A threonine sits in a loop of the target, a bacterial blue (type 1) copper domain-containing protein, where both its hydroxyl group and its backbone are available for hydrogen bonds. The surrounding site includes methionines, leucines and a phenylalanine, and a 92-residue minibinder lies against it with its second and third helices.

Target sequence: MKKLTIILFFLLISFSQNTFASNCDINLEADGMMQYSVKNIEIDSSCSSVVINLKNTGTLDVSLAGHNIVISKKSDFNYLTSIVNPSYGIETGYLPEDSKVIYKTKFLGPNETLALNVDPKKFTKGEEYTFWCSFLGHWGVMNGNFSVK

Starting binder: EDLLEFEGGENGILLDPDDYELFVRVEEIDTESYSEKARRIVKILRALRRRYREMRERPGEVSEEEERRMRRELRFIFRAFKRALEEALAAQ

In silico complex, binder last:
Amino acid sequence: MKKLTIILFFLLISFSQNTFASNCDINLEADGMMQYSVKNIEIDSSCSSVVINLKNTGTLDVSLAGHNIVISKKSDFNYLTSIVNPSYGIETGYLPEDSKVIYKTKFLGPNETLALNVDPKKFTKGEEYTFWCSFLGHWGVMNGNFSVK
Amino acid sequence: EDLLEFEGGENGILLDPDDYELFVRVEEIDTESYSEKARRIVKILRALRRRYREMRERPGEVSEEEERRMRRELRFIFRAFKRALEEALAAQ
């Protein structure tokens, strides 16, 4: 009885320690139903660097249903989506060099992964950012909120 | 003739009359007046139709589970690209 109580207490302590999960390493999936796995990404300003691990879990090739991540101010979303053009190529996420793009990636094909290194110092607390997919026809559904705490 | 190859079965809501009409006629669309963006969307829709026909014409290329996943993905992609085409045409 007393020994079992001590074991249970240590297990509870272990669970409490796991509640401090870091926002420095983020897993993001983009699926073949044009959904991101989350609607909100919040990074921790205390991280010296953040890694966003993007995976495309869809089945169609990159030319049909490519997925990426673009991070920008929410106020820049309509402008940036208006300049998306496939002539820039798959490697560019269909976007030109533009100062309003904070981060962008190439498009991923099926089961491909990519690690995006994000510097929290490029973001301002309280500013509204968005993450979105720049493949044609995707960003109307594939967009979410991005913030720093 | 393409009706038999794009029957959604239990997912027939994907294939409402307007969505199905686009899928059937996408190869016949005259894109001469379309913007570059709209033409690219039509090219993707054509490639999706071609991929679907290839899957139906070569049974065993993918498993039944993979085929079911592709049908679900085609549903969302068609709705997204149909909307994107409408928006691109309205903007020109």

Every structure here is computed, and every verdict on binding is a prediction drawn from a modelled interface, not a measurement. Each variant is built on the running best, which at first is the starting binder.

## Variant 1: E73K

Binder E73, on helix 3, rests against target G32, G58 and T59 and hydrogen-bonds to both the backbone and side chain of T59. What happens to binding if we go with E73K?

Prediction: Binding gets much weaker. The variant has no reliable placement on the target. Lysine reverses the charge and cannot accept hydrogen bonds, which probably breaks the link to T59.

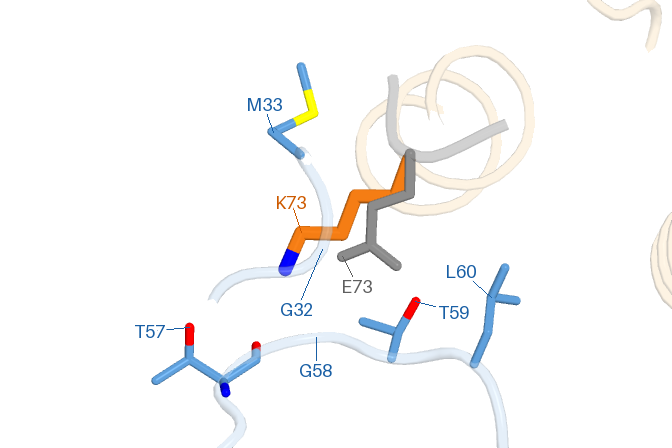
E73K overlaid on the earlier pose near target G32, G58 and T59, with the old side chain gray, the new one orange and target residues blue. Throughout, dashed lines are the polar contacts of just the one model drawn; some don't hold up in repeat predictions, and the text doesn't count them.

## Variant 2: E73Q

Glutamine keeps the length of binder E73, the partner of target T59, but has no charge. Where does the E73Q variant land relative to the running best?

Prediction: Far below it. No dependable binding arrangement emerges. Since the shape hardly changes, the carboxylate itself seems to matter.

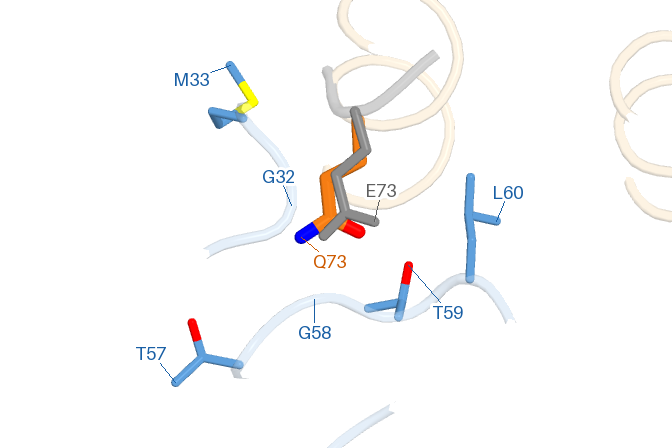
E73Q overlaid on the earlier pose, beside target G32, G58 and T59.

## Variant 3: E66L+E73L

On helix 3, binder E66 has no lasting contact with the target, while E73 bonds to target T59. Will E66L+E73L let the binder engage the target more strongly?

Prediction: No, far less strongly. The modelled complex is too uncertain for its contacts to be read. Losing the T59 hydrogen bonds is the likelier cause, though this variant cannot separate the edits.

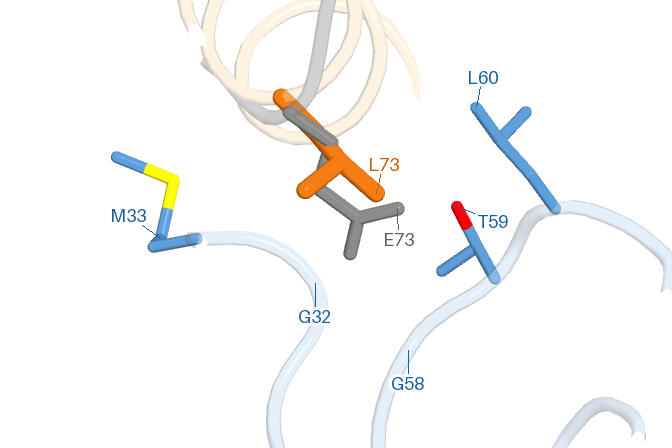
E73L overlaid on the earlier pose, with target G32, T59 and L60.

## Variant 4: F76L

The ring of binder F76, on helix 3, lies against target M33. Does F76L render the binder less effective at binding the target?

Prediction: Yes, much less effective. The binder finds no convincing position. Methionine sulfur pairs well with aromatic rings, and the smaller, aliphatic leucine may cover M33 too poorly.

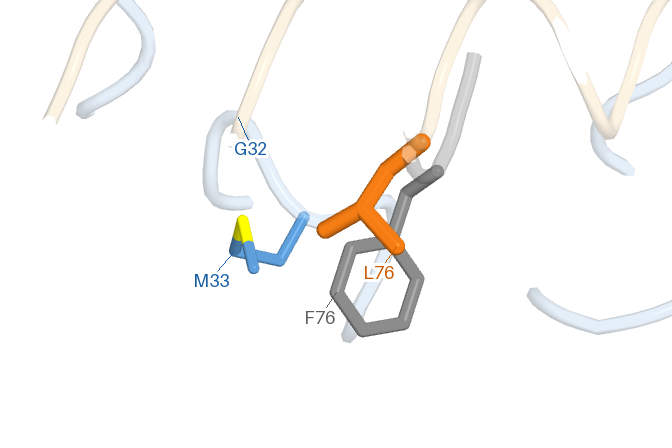
F76L overlaid on the earlier pose, next to target G32 and M33.

## Variant 5: F81K

Binder F81, farther along helix 3, touches target F135 and L136. Is F81K positive, negative or null for affinity?

Prediction: Positive, most likely. Lysine keeps both contacts and adds a hydrogen bond to target H138. Its carbon chain plausibly stands in for the ring while its amine reaches a polar partner. F81K is carried forward.

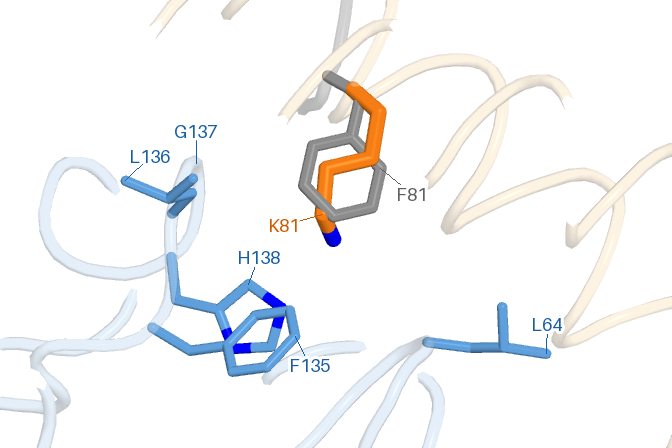
F81K among target F135, L136 and H138.

## Variant 6: R69E

Binder R69, on helix 3, hydrogen-bonds to the backbone of target T57 and leans on T59. Assume R69E is introduced. Is binding predicted to drop?

Prediction: Yes, it is predicted to drop. Glutamate only grazes T59 and loses the T57 bond, presumably because it cannot donate to a backbone carbonyl. A new bond from binder K37 to the backbone of target T81 does not make up the difference.

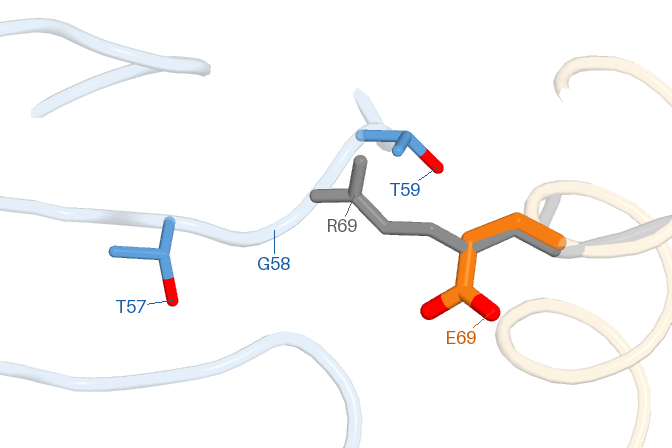
R69E beside target T57, G58 and T59.

## Variant 7: R40H

On helix 2, binder R40 sits against target P86 and L136. What happens to binding with R40H?

Prediction: It improves. Histidine touches the same two residues, so the contacts alone do not explain the gain. A compact, mostly neutral ring may suit this nonpolar patch better than a long, charged chain. The running best now carries R40H+F81K.

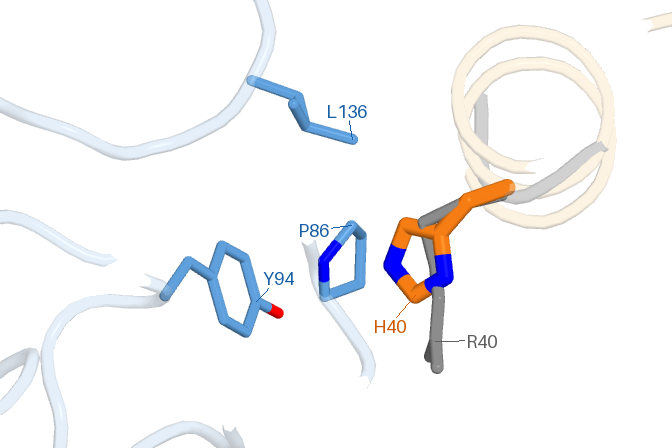
R40H with target P86, Y94 and L136.

## Variant 8: E73Y

Tyrosine puts a ring and a hydroxyl where binder E73 meets target G32, G58 and T59. Where does E73Y land relative to the running best?

Prediction: Far below it. The variant cannot be placed with confidence. The ring is probably too bulky for this loop, and its hydroxyl a poor substitute for a carboxylate.

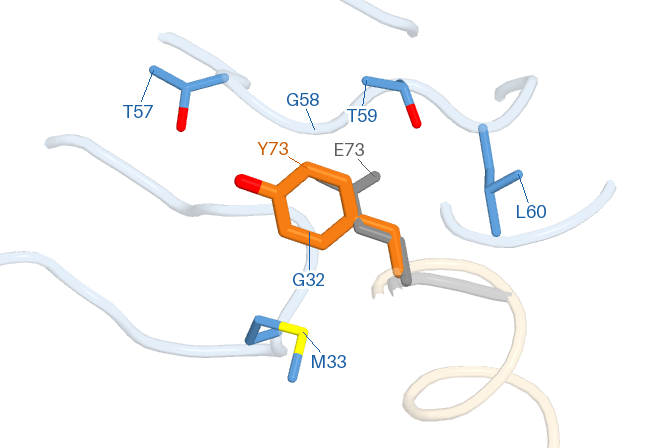
E73Y overlaid on the earlier pose, near target G32, G58 and T59.

## Variant 9: E73L

Leucine replaces binder E73, the hydrogen-bond partner of target T59, this time with binder E66 left alone. Will E73L let the binder engage the target more strongly?

Prediction: No, much less strongly. No trustworthy complex forms in the model. E73L is thus damaging by itself, probably because a hydrocarbon side chain leaves the polar groups of T59 unpaired.

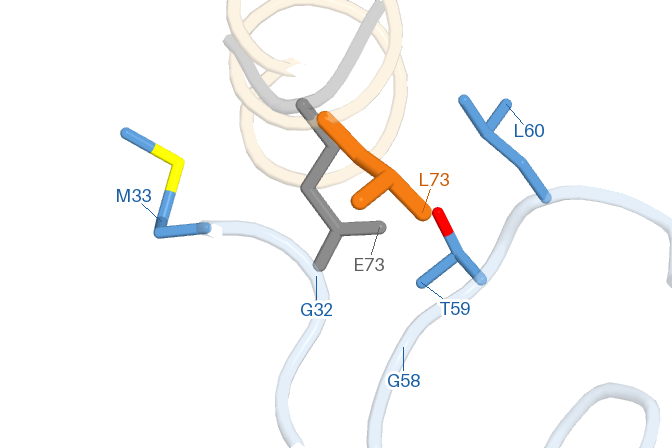
E73L overlaid on the earlier pose, facing target G58, T59 and L60.

## Variant 10: R69T+E73S

Binder R69 and E73 hydrogen-bond to target T57 and T59, respectively. Does shortening both, as R69T+E73S, make the binder less effective?

Prediction: Yes, far less effective. Its position on the target becomes uncertain. Both new side chains can form hydrogen bonds, but they are uncharged and may fall short of the loop. Their separate costs are unknown.

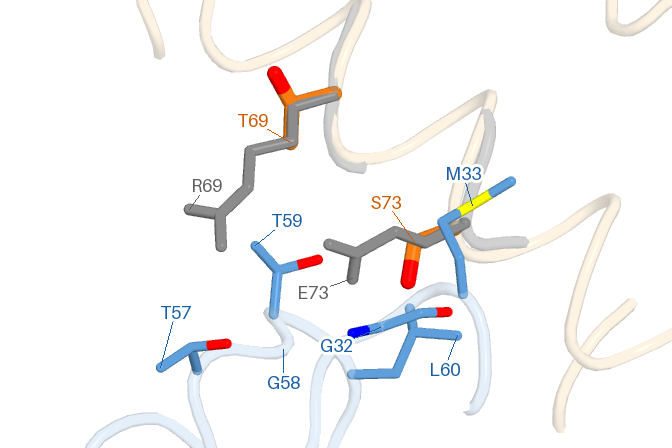
R69T+E73S overlaid on the earlier pose, along target T57, G58 and T59.

## Variant 11: E73K

With H40 and K81 in place, binder E73 still bonds to target T59. On this background, does E73K rate as positive, negative or null for affinity?

Prediction: Negative, most likely. The binder adopts a different pose, in which K73 touches target S82 and hydrogen-bonds to the backbone of V84. The move suggests again that lysine does not suit the T59 loop.

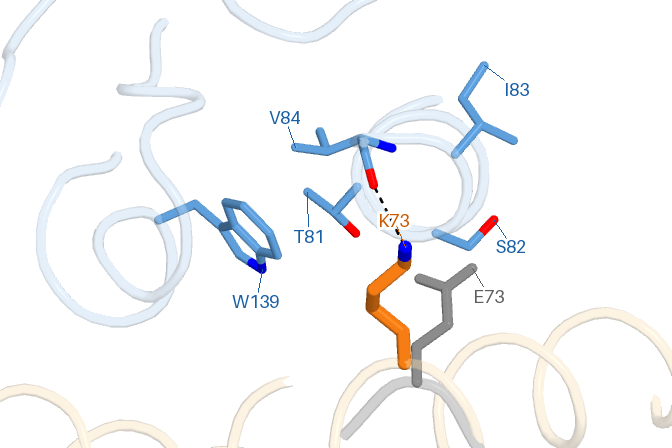
E73K near target S82 and V84, with the old binder overlaid on the new pose.

## Variant 12: I44T+R69E

Binder I44, on helix 2, nestles against target L64 and F135, while binder R69 contacts target T57 and T59. Suppose I44T+R69E is introduced. Is binding expected to fall?

Prediction: Yes, it is expected to fall. T44 only brushes target S63 and L64, and E69 scarcely reaches T59. Threonine offers less nonpolar surface, but R69E is already unfavorable alone, so the share due to I44T is unclear.

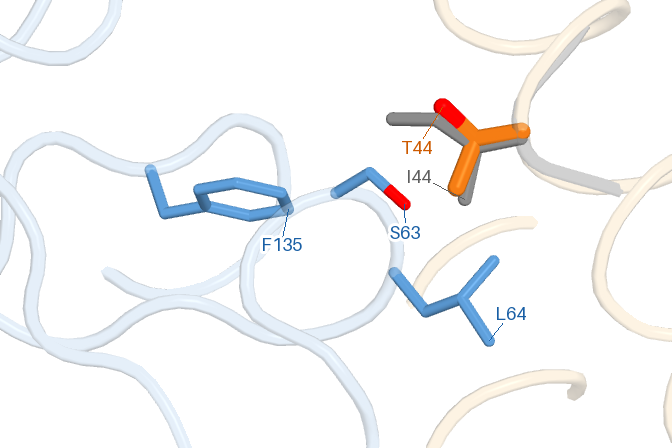
I44T with target S63, L64 and F135.

## Variant 13: H40V+E73L

Binder H40 lies against target P86 and L136, and binder E73 holds the target's T59 loop. What happens to binding if we choose H40V+E73L?

Prediction: It gets much weaker. V40 keeps both neighbors, but L73 touches only target M33. Binder L48, R69 and M70 lose their links to target L64, T57 and T59, respectively, although binder K37 picks up P86. Given its effect alone, E73L could account for the decline.

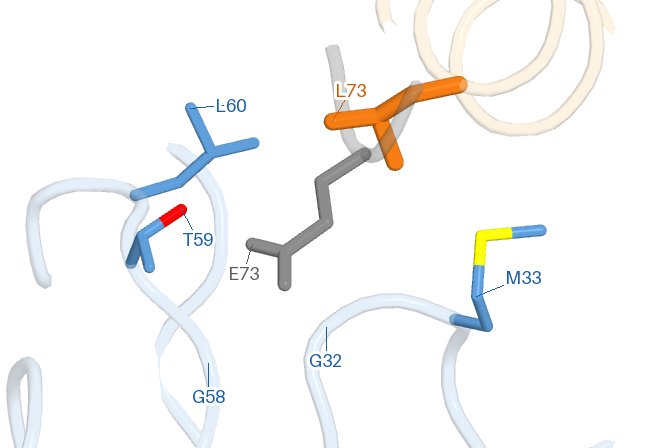
E73L near target G32, M33 and T59.

## Variant 14: I44Q+A47I

On helix 2, binder I44 contacts target L64 and F135, whereas binder A47 just skims L64. Where does I44Q+A47I stand against the running best?

Prediction: Far below it. Q44 hydrogen-bonds to the backbone of target S63, and I47 meets L64. Binder K81 leaves F135 to touch L64 and bond to its backbone. Target L136 gains binder A84 but loses H40, and binder F76 loses target M34. The new contacts seem to come at the expense of existing hydrophobic packing, though neither edit can be blamed alone.

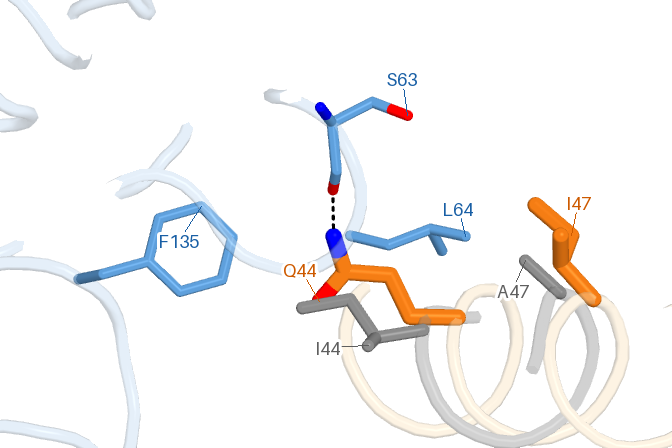
I44Q+A47I beside target S63, L64 and F135.

## Variant 15: H40L

The ring of binder H40 spans target P86 and L136. Will the more hydrophobic H40L let the binder engage more strongly?

Prediction: No, less strongly. Leucine retains only P86. Binder I44 shifts from target F135 to L136, binder E36 bonds to target N85, and binder K81 reaches target G137. Hydrophobicity alone appears insufficient at position 40, where a flat ring may fit better.

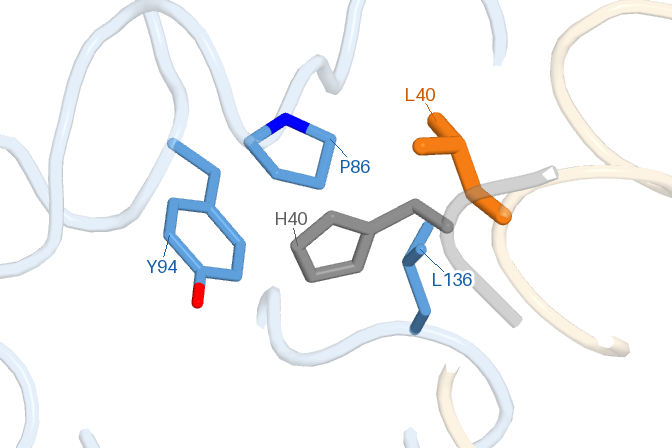
H40L next to target P86, Y94 and L136.

## Variant 16: E73D+I77A

Binder E73 bonds to target T59, and one turn along helix 3, I77 touches target M34, L60 and A65. Does E73D+I77A render the binder less effective?

Prediction: No, more effective. D73 preserves both T59 hydrogen bonds and contacts target G32 and L60, while A77 hardly reaches M34 and L60. Binder K81 trades a backbone bond with target L136 for one with L64, and binder F76 and A80 lose M34.

Two shorter side chains may let the helix settle differently while keeping the carboxylate, but neither edit is tested alone. Both join the running best.

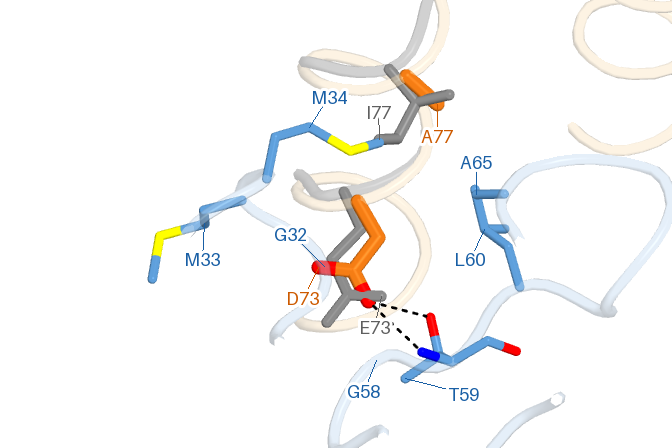
E73D+I77A among target G32, M34, T59, L60 and A65.

## Variant 17: L74I

Binder L74, on helix 3, rests on target L60. Is L74I positive, negative or null for affinity?

Prediction: Null, most likely. Isoleucine also contacts L60, suggesting that either branching pattern supplies enough nonpolar surface. The running best keeps L74.

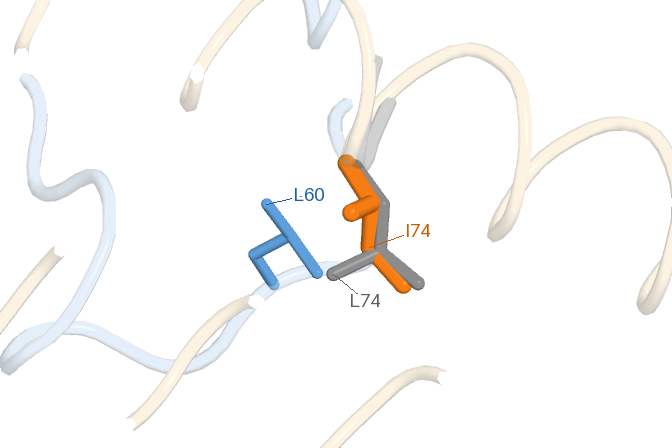
L74I beside target L60.

## Variant 18: M70S+F76W

On helix 3, binder M70 touches target T59, and binder F76 covers target M33. Assume M70S+F76W is introduced. Is binding predicted to drop?

Prediction: No, it is predicted to stay about level. S70 hydrogen-bonds to T59, and W76 keeps an aromatic face on M33. Each may be an adequate substitute, or their effects may cancel. Neither is carried forward.

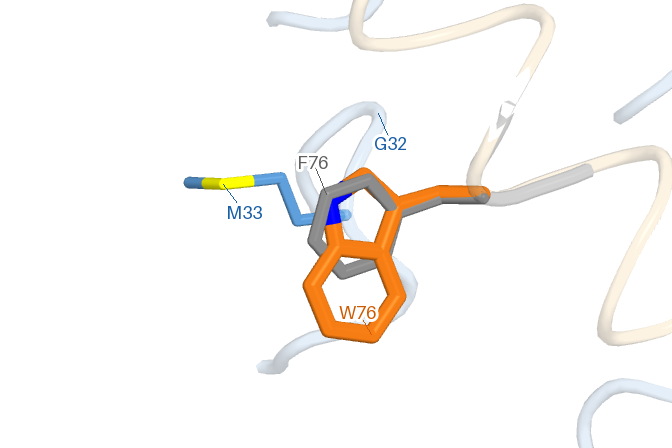
F76W with target G32 and M33.

## What the target asks of a binder

The best design overall is variant 16, which carries R40H+E73D+I77A+F81K. It is predicted to bind far better than the starting binder, and its interface is modelled with confidence.

Final sequence: EDLLEFEGGENGILLDPDDYELFVRVEEIDTESYSEKARHIVKILRALRRRYREMRERPGEVSEEEERRMRRDLRFAFRAKKRALEEALAAQ

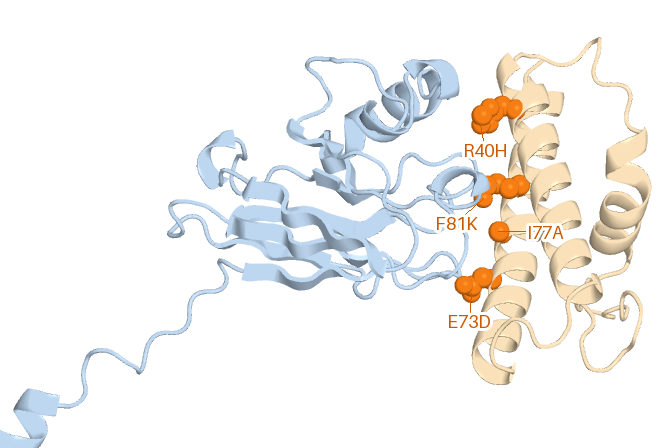
The whole final complex, with the target pale blue, the binder pale orange and the side chains of R40H+E73D+I77A+F81K as orange spheres.

Above all, the predictions favor a carboxylate at binder position 73, hydrogen-bonded to the backbone and hydroxyl of target T59. Glutamate serves, and aspartate paired with alanine at 77 does better. Elsewhere on helix 3, they favor arginine at 69 for the backbone of target T57, an aromatic ring at 76 for target M33, and leucine or isoleucine at 74 for target L60. Lysine at 81 combines packing against target F135 and L136 with hydrogen bonds to H138 and the L64 backbone.

On helix 2, the predictions prefer histidine at 40, across target P86 and L136, to arginine or leucine. Nonpolar I44 and L48 on the binder cover target L64, though the evidence here is thinner, since 44 changes only alongside other edits and 48 is never varied.

The changes they disfavor are a basic or uncharged residue at binder position 73, glutamate at 69, leucine in place of the ring at 76 and, more tentatively, a polar side chain at 44.